The target is a CZB domain-containing protein from Alcaligenes xylosoxydans xylosoxydans. Its binding site combines a hydrophobic stretch near the N terminus with a helical face on which charged side chains surround a leucine. The binder is a miniprotein of 66 residues in three helices.

Target sequence: MEVRSTARIPFSLIFSRPAPFRLPATQVHDAKQVVPGLDSLLFPSGANQSLPPQLKEPSMNLDESIQKHAEWKLKFRSAISRKEQMDAETIGKDNCCQLGVWLYGEGKLKYSAKPEFGAIVQKHKAFHTEAGKIARLINSNQYEQAEKEMGTGTPYSQASSAVGAAIIAFKRHL

Starting binder sequence: MSREERRARRLRRRLGRLYRRIKRGELSYVQAVEKVAERFGVSDSDARAYFVGYDEWADEEARRAQ

A model of the two together, with the target as the first chain:
């Protein structure tokens, strides 16, 4: 197992002047945040990575799930630019991704009584509904409309932010 | 300028160049993530986060320019 020696580069340094003064701009309105030492949706707090990981039997890596769902916008943009077809049916299902499998399996068994868990299920389903719509636009060669429907303030953008926020709220109440 | 700030600036420039290649269809998102992770010695997870952050920043800048 290789050991990496390079530390993370803080978002504030990457996107500072003349760079943007806010990090993931769309989530600022929907999520509580703290300036310097910030616990962003894309930068999970508290993890001390001093040891190389070995075999893990644990449940879901929820921080990675936030990132993977946020990455869909870039995956769609890549598909648009390369004029690639997407599996819209699978993308539109909330039970085919790693998070979805966990939500309807182990997660449900452990956490179904927690309201914050139910919120993840609801927001995640809504996200996949919207993602499926984007994939169908791409498959119909409606590339301009697909870009428009992923923009700020769209149902897709709101659903994407809501998944991240729901996961963060769930983690806070564990 | 500190070493950390110089590294962050290099990363931002690299992100921008790779991001534009994605938009032009010259490179896939997955390929771009791999290039950042390799070049800067960061995890795939961190590289993905950097691109997601850049994408949101670019959208916000485009929105503000309207």
């Amino acid at each position: 197992m290789e050991v990496r020696s390079t530390a993370r580069i803080p978002f504030s340094l990457i996107f500072s002047r003349p760079a943007p003064f806010r990090l993931p701009a769309t989530q600022v309105h929907d999520a509580k945040q703290v300036v310097p030492g910030l616990d962003s949706l894309l930068f999970p707090s508290g993890a001390n990575q001093s040891l190389p990981p070995q075999l893990k039997e644990p449940s879901m890596n929820l921080d990675e799930s936030i990132q993977k769902h946020a990455e869909w916008k870039l995956k769609f943009r890549s598909a648009i630019s390369r004029k690639e077809q997407m599996d819209a049916e699978t993308i539109g299902k909330d039970n085919c991704c790693q998070l979805g499998v966990w939500l309807y399996g182990e997660g449900k068994l452990k956490y179904s009584a927690k309201p914050e868990f139910g919120a993840i299920v609801q927001k995640h389903k809504a996200f996949h509904t919207e993602a499926g719509k984007i994939a169908r636009l791409i498959n119909s060669n409606q590339y301009e409309q697909a870009e428009k429907e992923m923009g700020t303030g769209t149902p897709y953008s709101q659903a994407s932010s809501a998944v991240g926020a729901a996961i963060i709220a769930f983690k806070r109440h564990l | 300028m500190s070493r950390e700030e110089r590294r962050a600036r290099r990363l931002r420039r690299r992100l921008g160049r790779l991001y534009r290649r994605i938009k032009r269809g010259e490179l896939s998102y997955v390929q771009a993530v791999e290039k950042v992770a390799e070049r800067f010695g960061v995890s795939d997870s961190d590289a993905r986060a950097y691109f997601v952050g850049y994408d949101e920043w670019a959208d916000e800048e485009a929105r503000r320019a309207q």

All structures and binding effects described here are computed, and only experiment could confirm them.

The first step, Y29W, replaces a tyrosine in binder helix 2 that hydrogen bonds to target Glu71 and rests against Glu71 and Leu74. Introduced into the binder, it severely compromises predicted affinity. Tryptophan keeps the packing and reaches target Lys75, but loses the hydrogen bond, suggesting that extra surface cannot replace the hydroxyl.

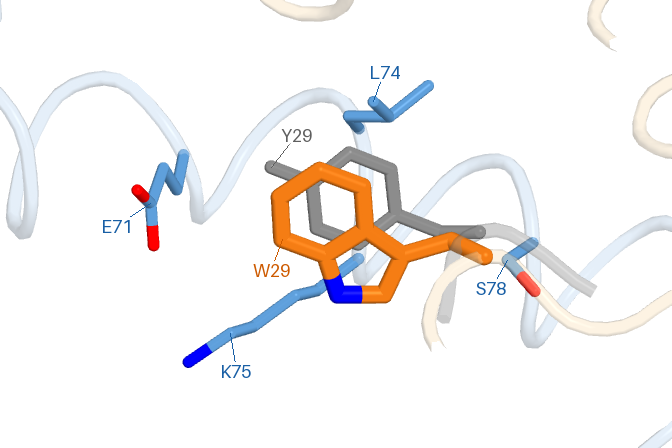
Y29W beside target Glu71, Leu74 and Lys75, with the old side chain gray, the new one orange and target residues blue. Only one of the repeated predictions is pictured each time, with dashes for its possible hydrogen bonds; a bond that most other predictions lack is treated as absent in the text.

R12E reverses the charge of a helix 1 arginine that lies against target Ile14. The variant is predicted to bind far less avidly than the starting design. No reliable bound arrangement emerges, and that packing contact alone does not explain so large a loss.

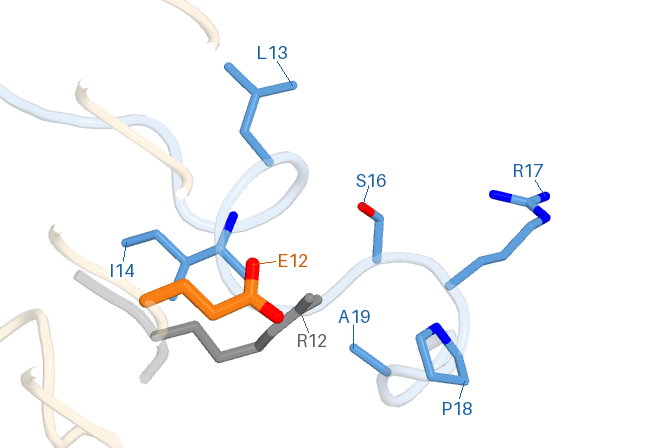
R12E overlaid on the earlier pose, near target Leu13, Ile14 and Arg17.

E4L/S28D/S45N alters binder Glu4, which touches target Leu13; loop residue Ser28, which touches target Arg82; and Ser45, which hydrogen bonds to target Gln67. Set against the starting design, its modelled binding is inferior. Leu4 and Asp28 keep their partners, but Asn45 only grazes the target, and binder Arg7 loses a hydrogen bond to the target backbone. These polar losses may be responsible, although no swap is isolated.

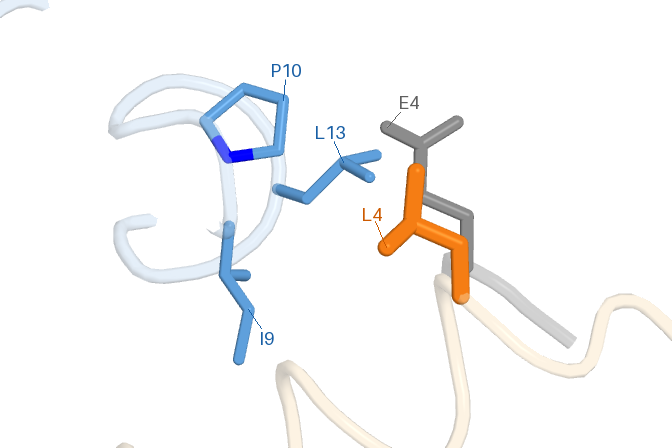
E4L beside target Ile9, Pro10 and Leu13.

G53A adds a methyl group in helix 3, where glycine scarcely reaches target Phe11 and Phe15. The swap improves predicted affinity and is carried forward. Ala53 sits against both rings, probably filling a small hydrophobic gap, and alanine's preference for helices may also help.

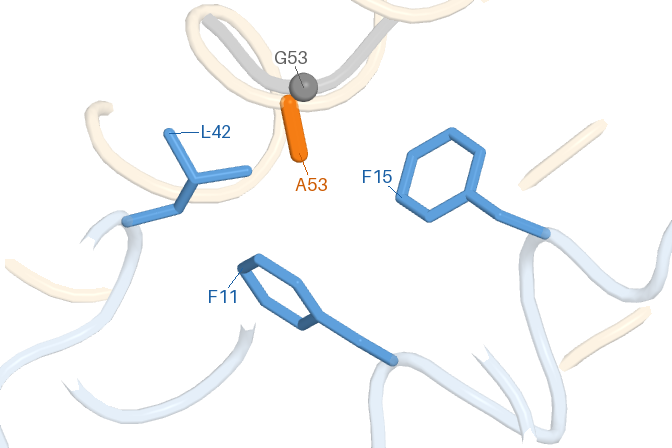
G53A beside target Phe11, Phe15 and Leu42.

One turn along, W57Y replaces a tryptophan that leans on target Phe15. The variant is expected to bind less avidly than the best design so far. Tyr57 meets target Arg17 instead, so the cost in this setting may be the lost aromatic contact.

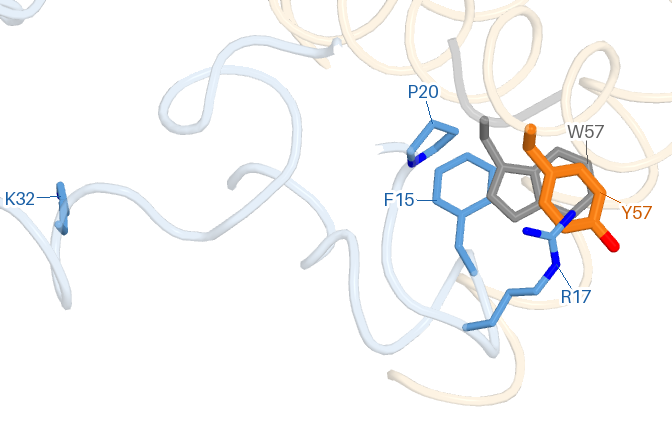
W57Y among target Phe15, Arg17 and Pro20.

Y29L returns to the helix 2 tyrosine, which now contacts target Glu71, Leu74, Lys75 and Ser78. Compared with the best design so far, its computed binding is far inferior. Leucine retains only Leu74. Since both a larger and a smaller replacement lose the Glu71 hydrogen bond, the position appears to need tyrosine's combination of ring and hydroxyl.

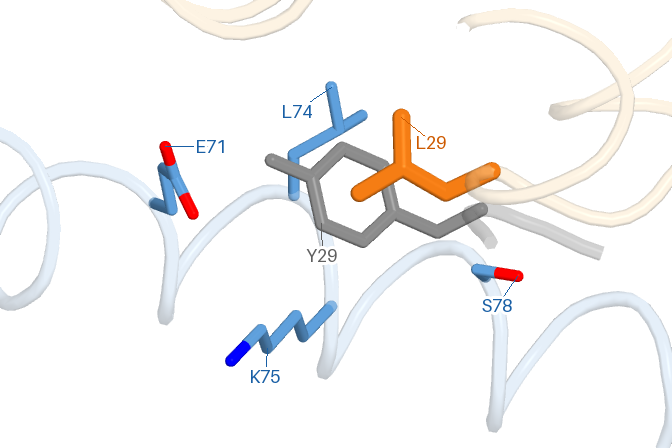
Y29L beside target Glu71, Leu74, Lys75 and Ser78.

R24Y/S28A/A53F changes binder Arg24, which skims target Ser81, together with Ser28, against target Arg82, and Ala53, against the two target phenylalanines. These swaps greatly compromise expected affinity, and the binder cannot be placed with confidence. Phenylalanine may overfill the space that suits alanine, but the other swaps could contribute.

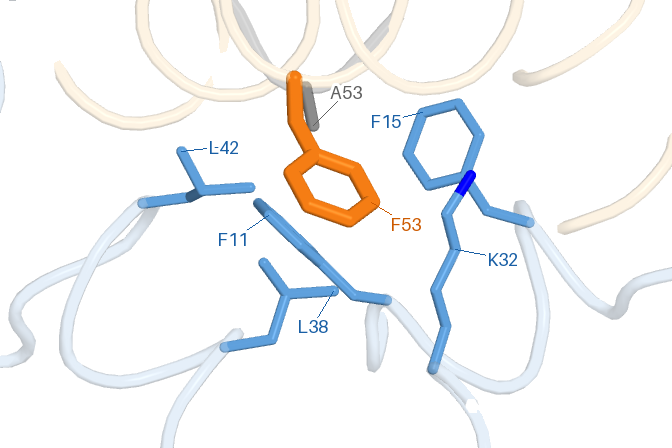
A53F overlaid on the earlier pose, near target Phe11, Phe15 and Leu38.

K23H/D55A replaces binder Lys23, close to the similarly charged target Arg77, and Asp55, which forms salt bridges with target Lys73 and Arg77 and touches Leu74. The variant is predicted to bind less avidly than the best design so far. His23 makes only marginal contact, while Ala55 keeps Leu74 but gives up the salt bridges, plausibly the main cost.

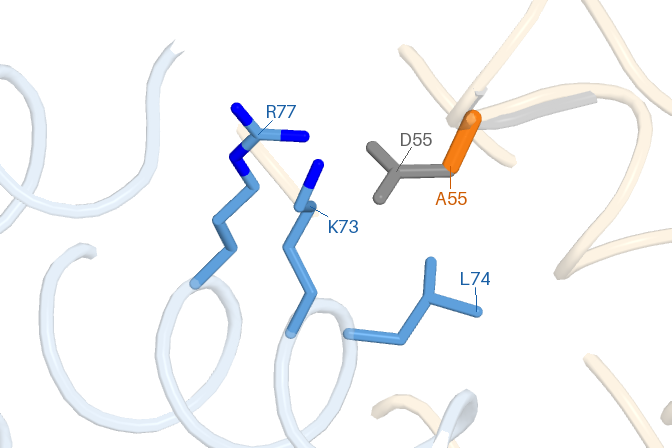
D55A beside target Lys73, Leu74 and Arg77.

The next step, Y50S/E56N, lies in helix 3. Binder Tyr50 hydrogen bonds to the backbone of target Ile9 and nestles among Ile9, Phe11, Ile14 and Phe43, while binder Glu56 pairs with target Lys73. Modelled binding is superior, and both swaps are kept. The binder shifts, Asn56 hydrogen bonds to Lys73, and Ser50 has no stable partner. The contacts do not explain the gain, though removing a bulky ring may let the binder settle differently.

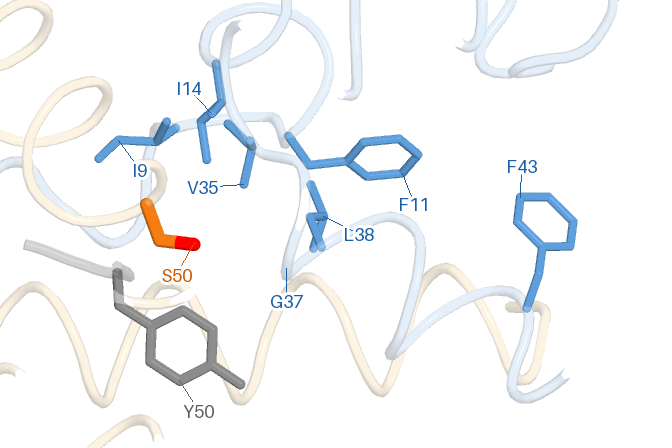
Y50S among target Ile9, Phe11, Ile14 and Phe43.

S50Y/W57Y puts tyrosine at two binder positions that now lack steady contact. Introduced together, the swaps lower predicted affinity. Tyr50 regains most of its former partners and Tyr57 meets target Phe15, but the binder moves and its Tyr29 loses the hydrogen bond to target Glu71. Gains at the N-terminal stretch may thus come at the expense of the helical face.

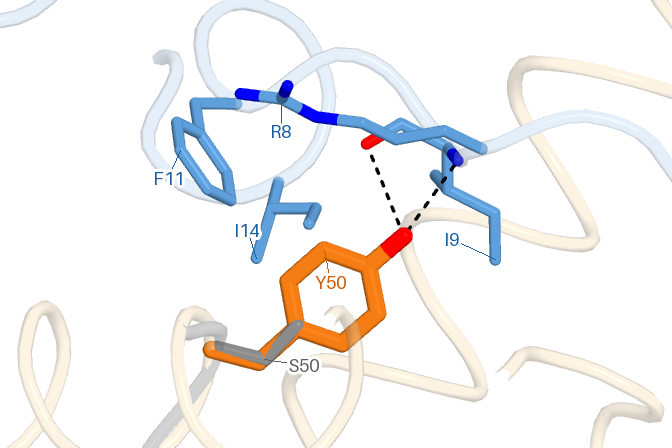
S50Y near target Ile9, Phe11 and Ile14, with the old binder overlaid on the new pose.

K23R/S45R/W57Y changes binder Lys23, near target Arg77; Ser45, now only brushing target Gln67; and the unengaged Trp57. The variant is expected to bind about as well as the best design so far, and is not kept. In a shifted pose, Arg23 lies along Arg77 and forms a salt bridge with target Glu147, while Arg45 and Tyr57 make little or no contact. Any benefit from the bridge seems small or offset.

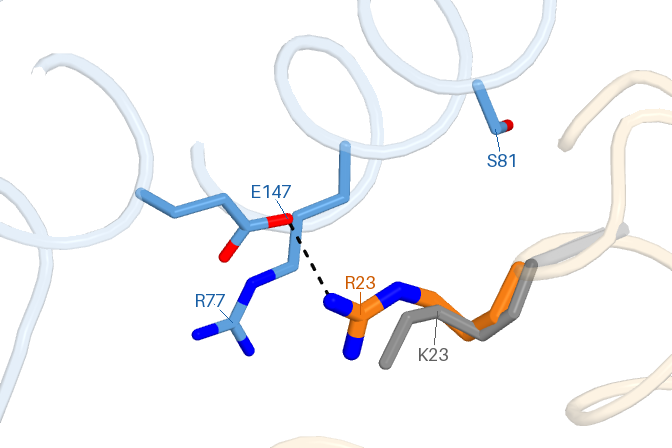
K23R near target Arg77, Ser81 and Glu147, with the old binder overlaid on the new pose.

S45R/D55A combines the same swap beside target Gln67 with removal of the aspartate that bridges target Lys73 and Arg77. Set against the best design so far, its computed binding is far inferior, with no dependable pose. Both variants containing Ala55 lose ground, which points to the carboxylate without isolating it.

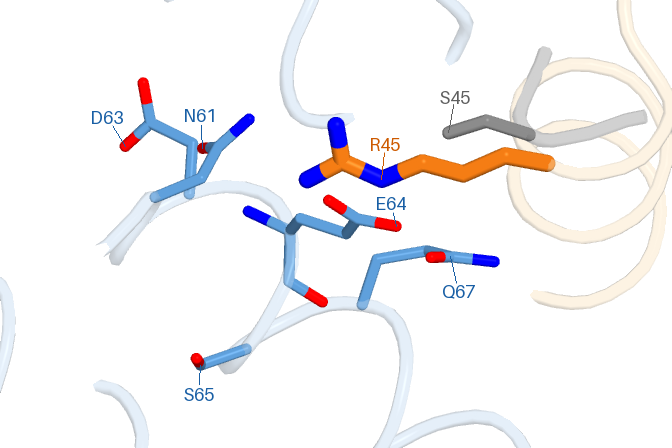
S45R overlaid on the earlier pose, near target Asp63, Glu64 and Gln67.

Y19R/F40M/D59V replaces binder Tyr19, which covers target Leu74; Phe40, which has no steady partner; and Asp59, which also pairs with target Lys73 and Arg77. Predicted affinity is severely compromised, and no convincing complex results. Adding a positive charge and removing a negative one near this basic patch is probably unfavorable, though the swap at position 40 could also disturb the fold.

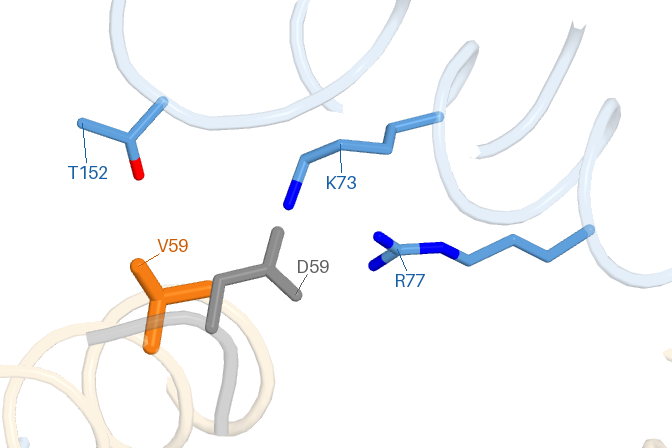
D59V overlaid on the earlier pose, near target Lys73, Arg77 and Thr152.

K23R/F51L/W57Y revisits binder Lys23, near target Arg77, and the unengaged Trp57, and also changes Phe51, which grazes target Leu74. The variant is predicted to bind more avidly than the best design so far, and all three swaps are carried forward. As the binder shifts, Arg23 lies along Arg77, bridges to target Glu147 and hydrogen bonds through its backbone to target Ser81. Binder Tyr57 reaches target Phe15 and binder Ile22 meets Leu74, which Leu51 still hardly touches. Since K23R/W57Y brings no gain alongside S45R, Leu51 may help seat the helices, or Arg45 may have masked a benefit.

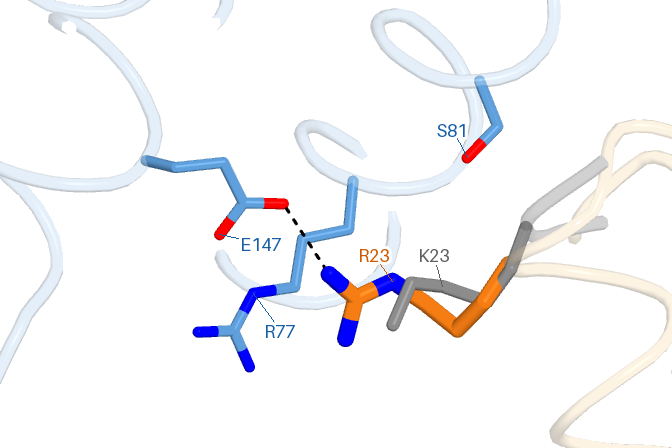
K23R beside target Arg77, Ser81 and Glu147.

E5K/Q31W/F40E alters binder Glu5 and Phe40, neither in steady contact, and Gln31, at the edge of target Arg82. Its modelled binding is indistinguishable from that of the best design so far, which stays in place. The pose moves, Lys5 touches target Leu13, and binder Arg23 loses its bond to target Ser81. Trp31 and Glu40 find no partner, so these positions appear peripheral to the interface.

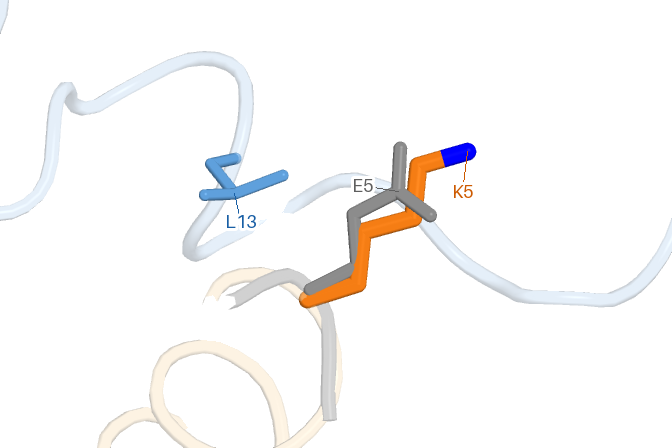
E5K near target Leu13, with the old binder overlaid on the new pose.

L51A shortens the helix 3 leucine that only brushes target Leu74. The swap sharply reduces expected affinity. Ala51 makes the same faint contact, but the binder shifts, its Tyr19 and Ile22 leave Leu74, and its Arg23 parts from target Glu147. A large hydrophobic residue here, whether leucine or phenylalanine, probably supports helix 1 in its binding position.

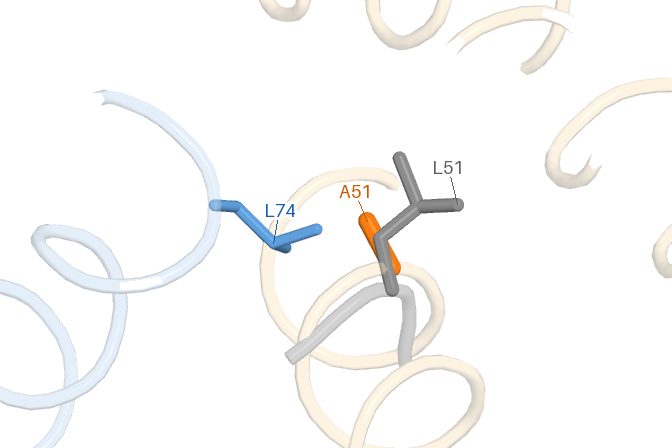
L51A beside target Leu74.

R7D/L51N changes binder Arg7, now without a steady partner, and the same leucine near target Leu74. The variant is expected to bind far less avidly than the best design so far, and its placement is uncertain. A polar Asn51 would fit the idea of lost hydrophobic support, although Asp7 may share the blame.

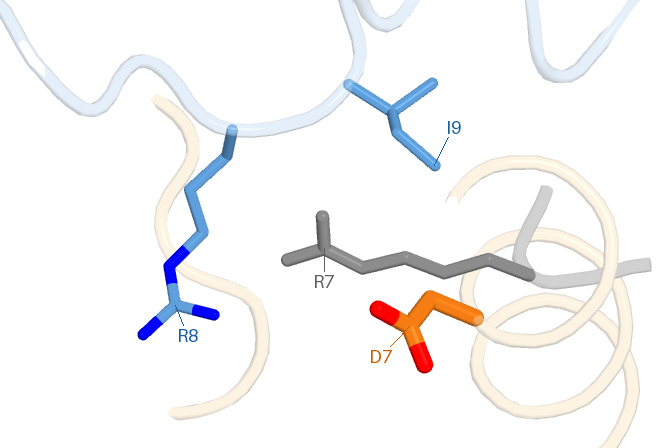
R7D overlaid on the earlier pose, near target Arg8 and Ile9.

The best design overall carries K23R/Y50S/F51L/G53A/E56N/W57Y. It is predicted to bind far better than the starting design, with a confidently modelled interface.

Final binder sequence: MSREERRARRLRRRLGRLYRRIRRGELSYVQAVEKVAERFGVSDSDARASLVAYDNYADEEARRAQ

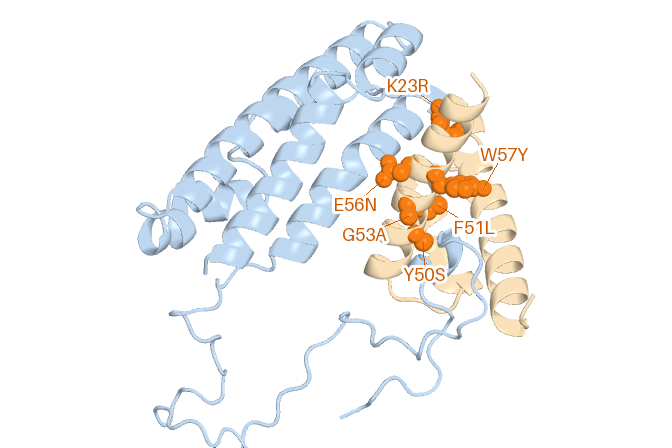
The final complex, with the target pale blue, the binder pale orange and side chains that differ from the start as orange spheres.

On the target's helical face, the predictions favor a binder with Tyr29 and Arg48 engaging target Glu71, Tyr19 and Ile22 covering target Leu74, and acidic residues at positions 55 and 59 facing target Lys73 and Arg77. Against target Phe15, they favor a small Ala53 next to the aromatic Tyr54. Binder Arg23, Ser50, Asn56 and Tyr57 are supported only in combination, and Tyr57 is unfavorable in the one setting where it is tried alone. Position 51 appears to need hydrophobic bulk despite its slight contact with the target. The changes to avoid are replacing Tyr29, reversing the charge of Arg12 and trimming position 51 to alanine, and probably also removing either aspartate, making position 51 polar or crowding position 53.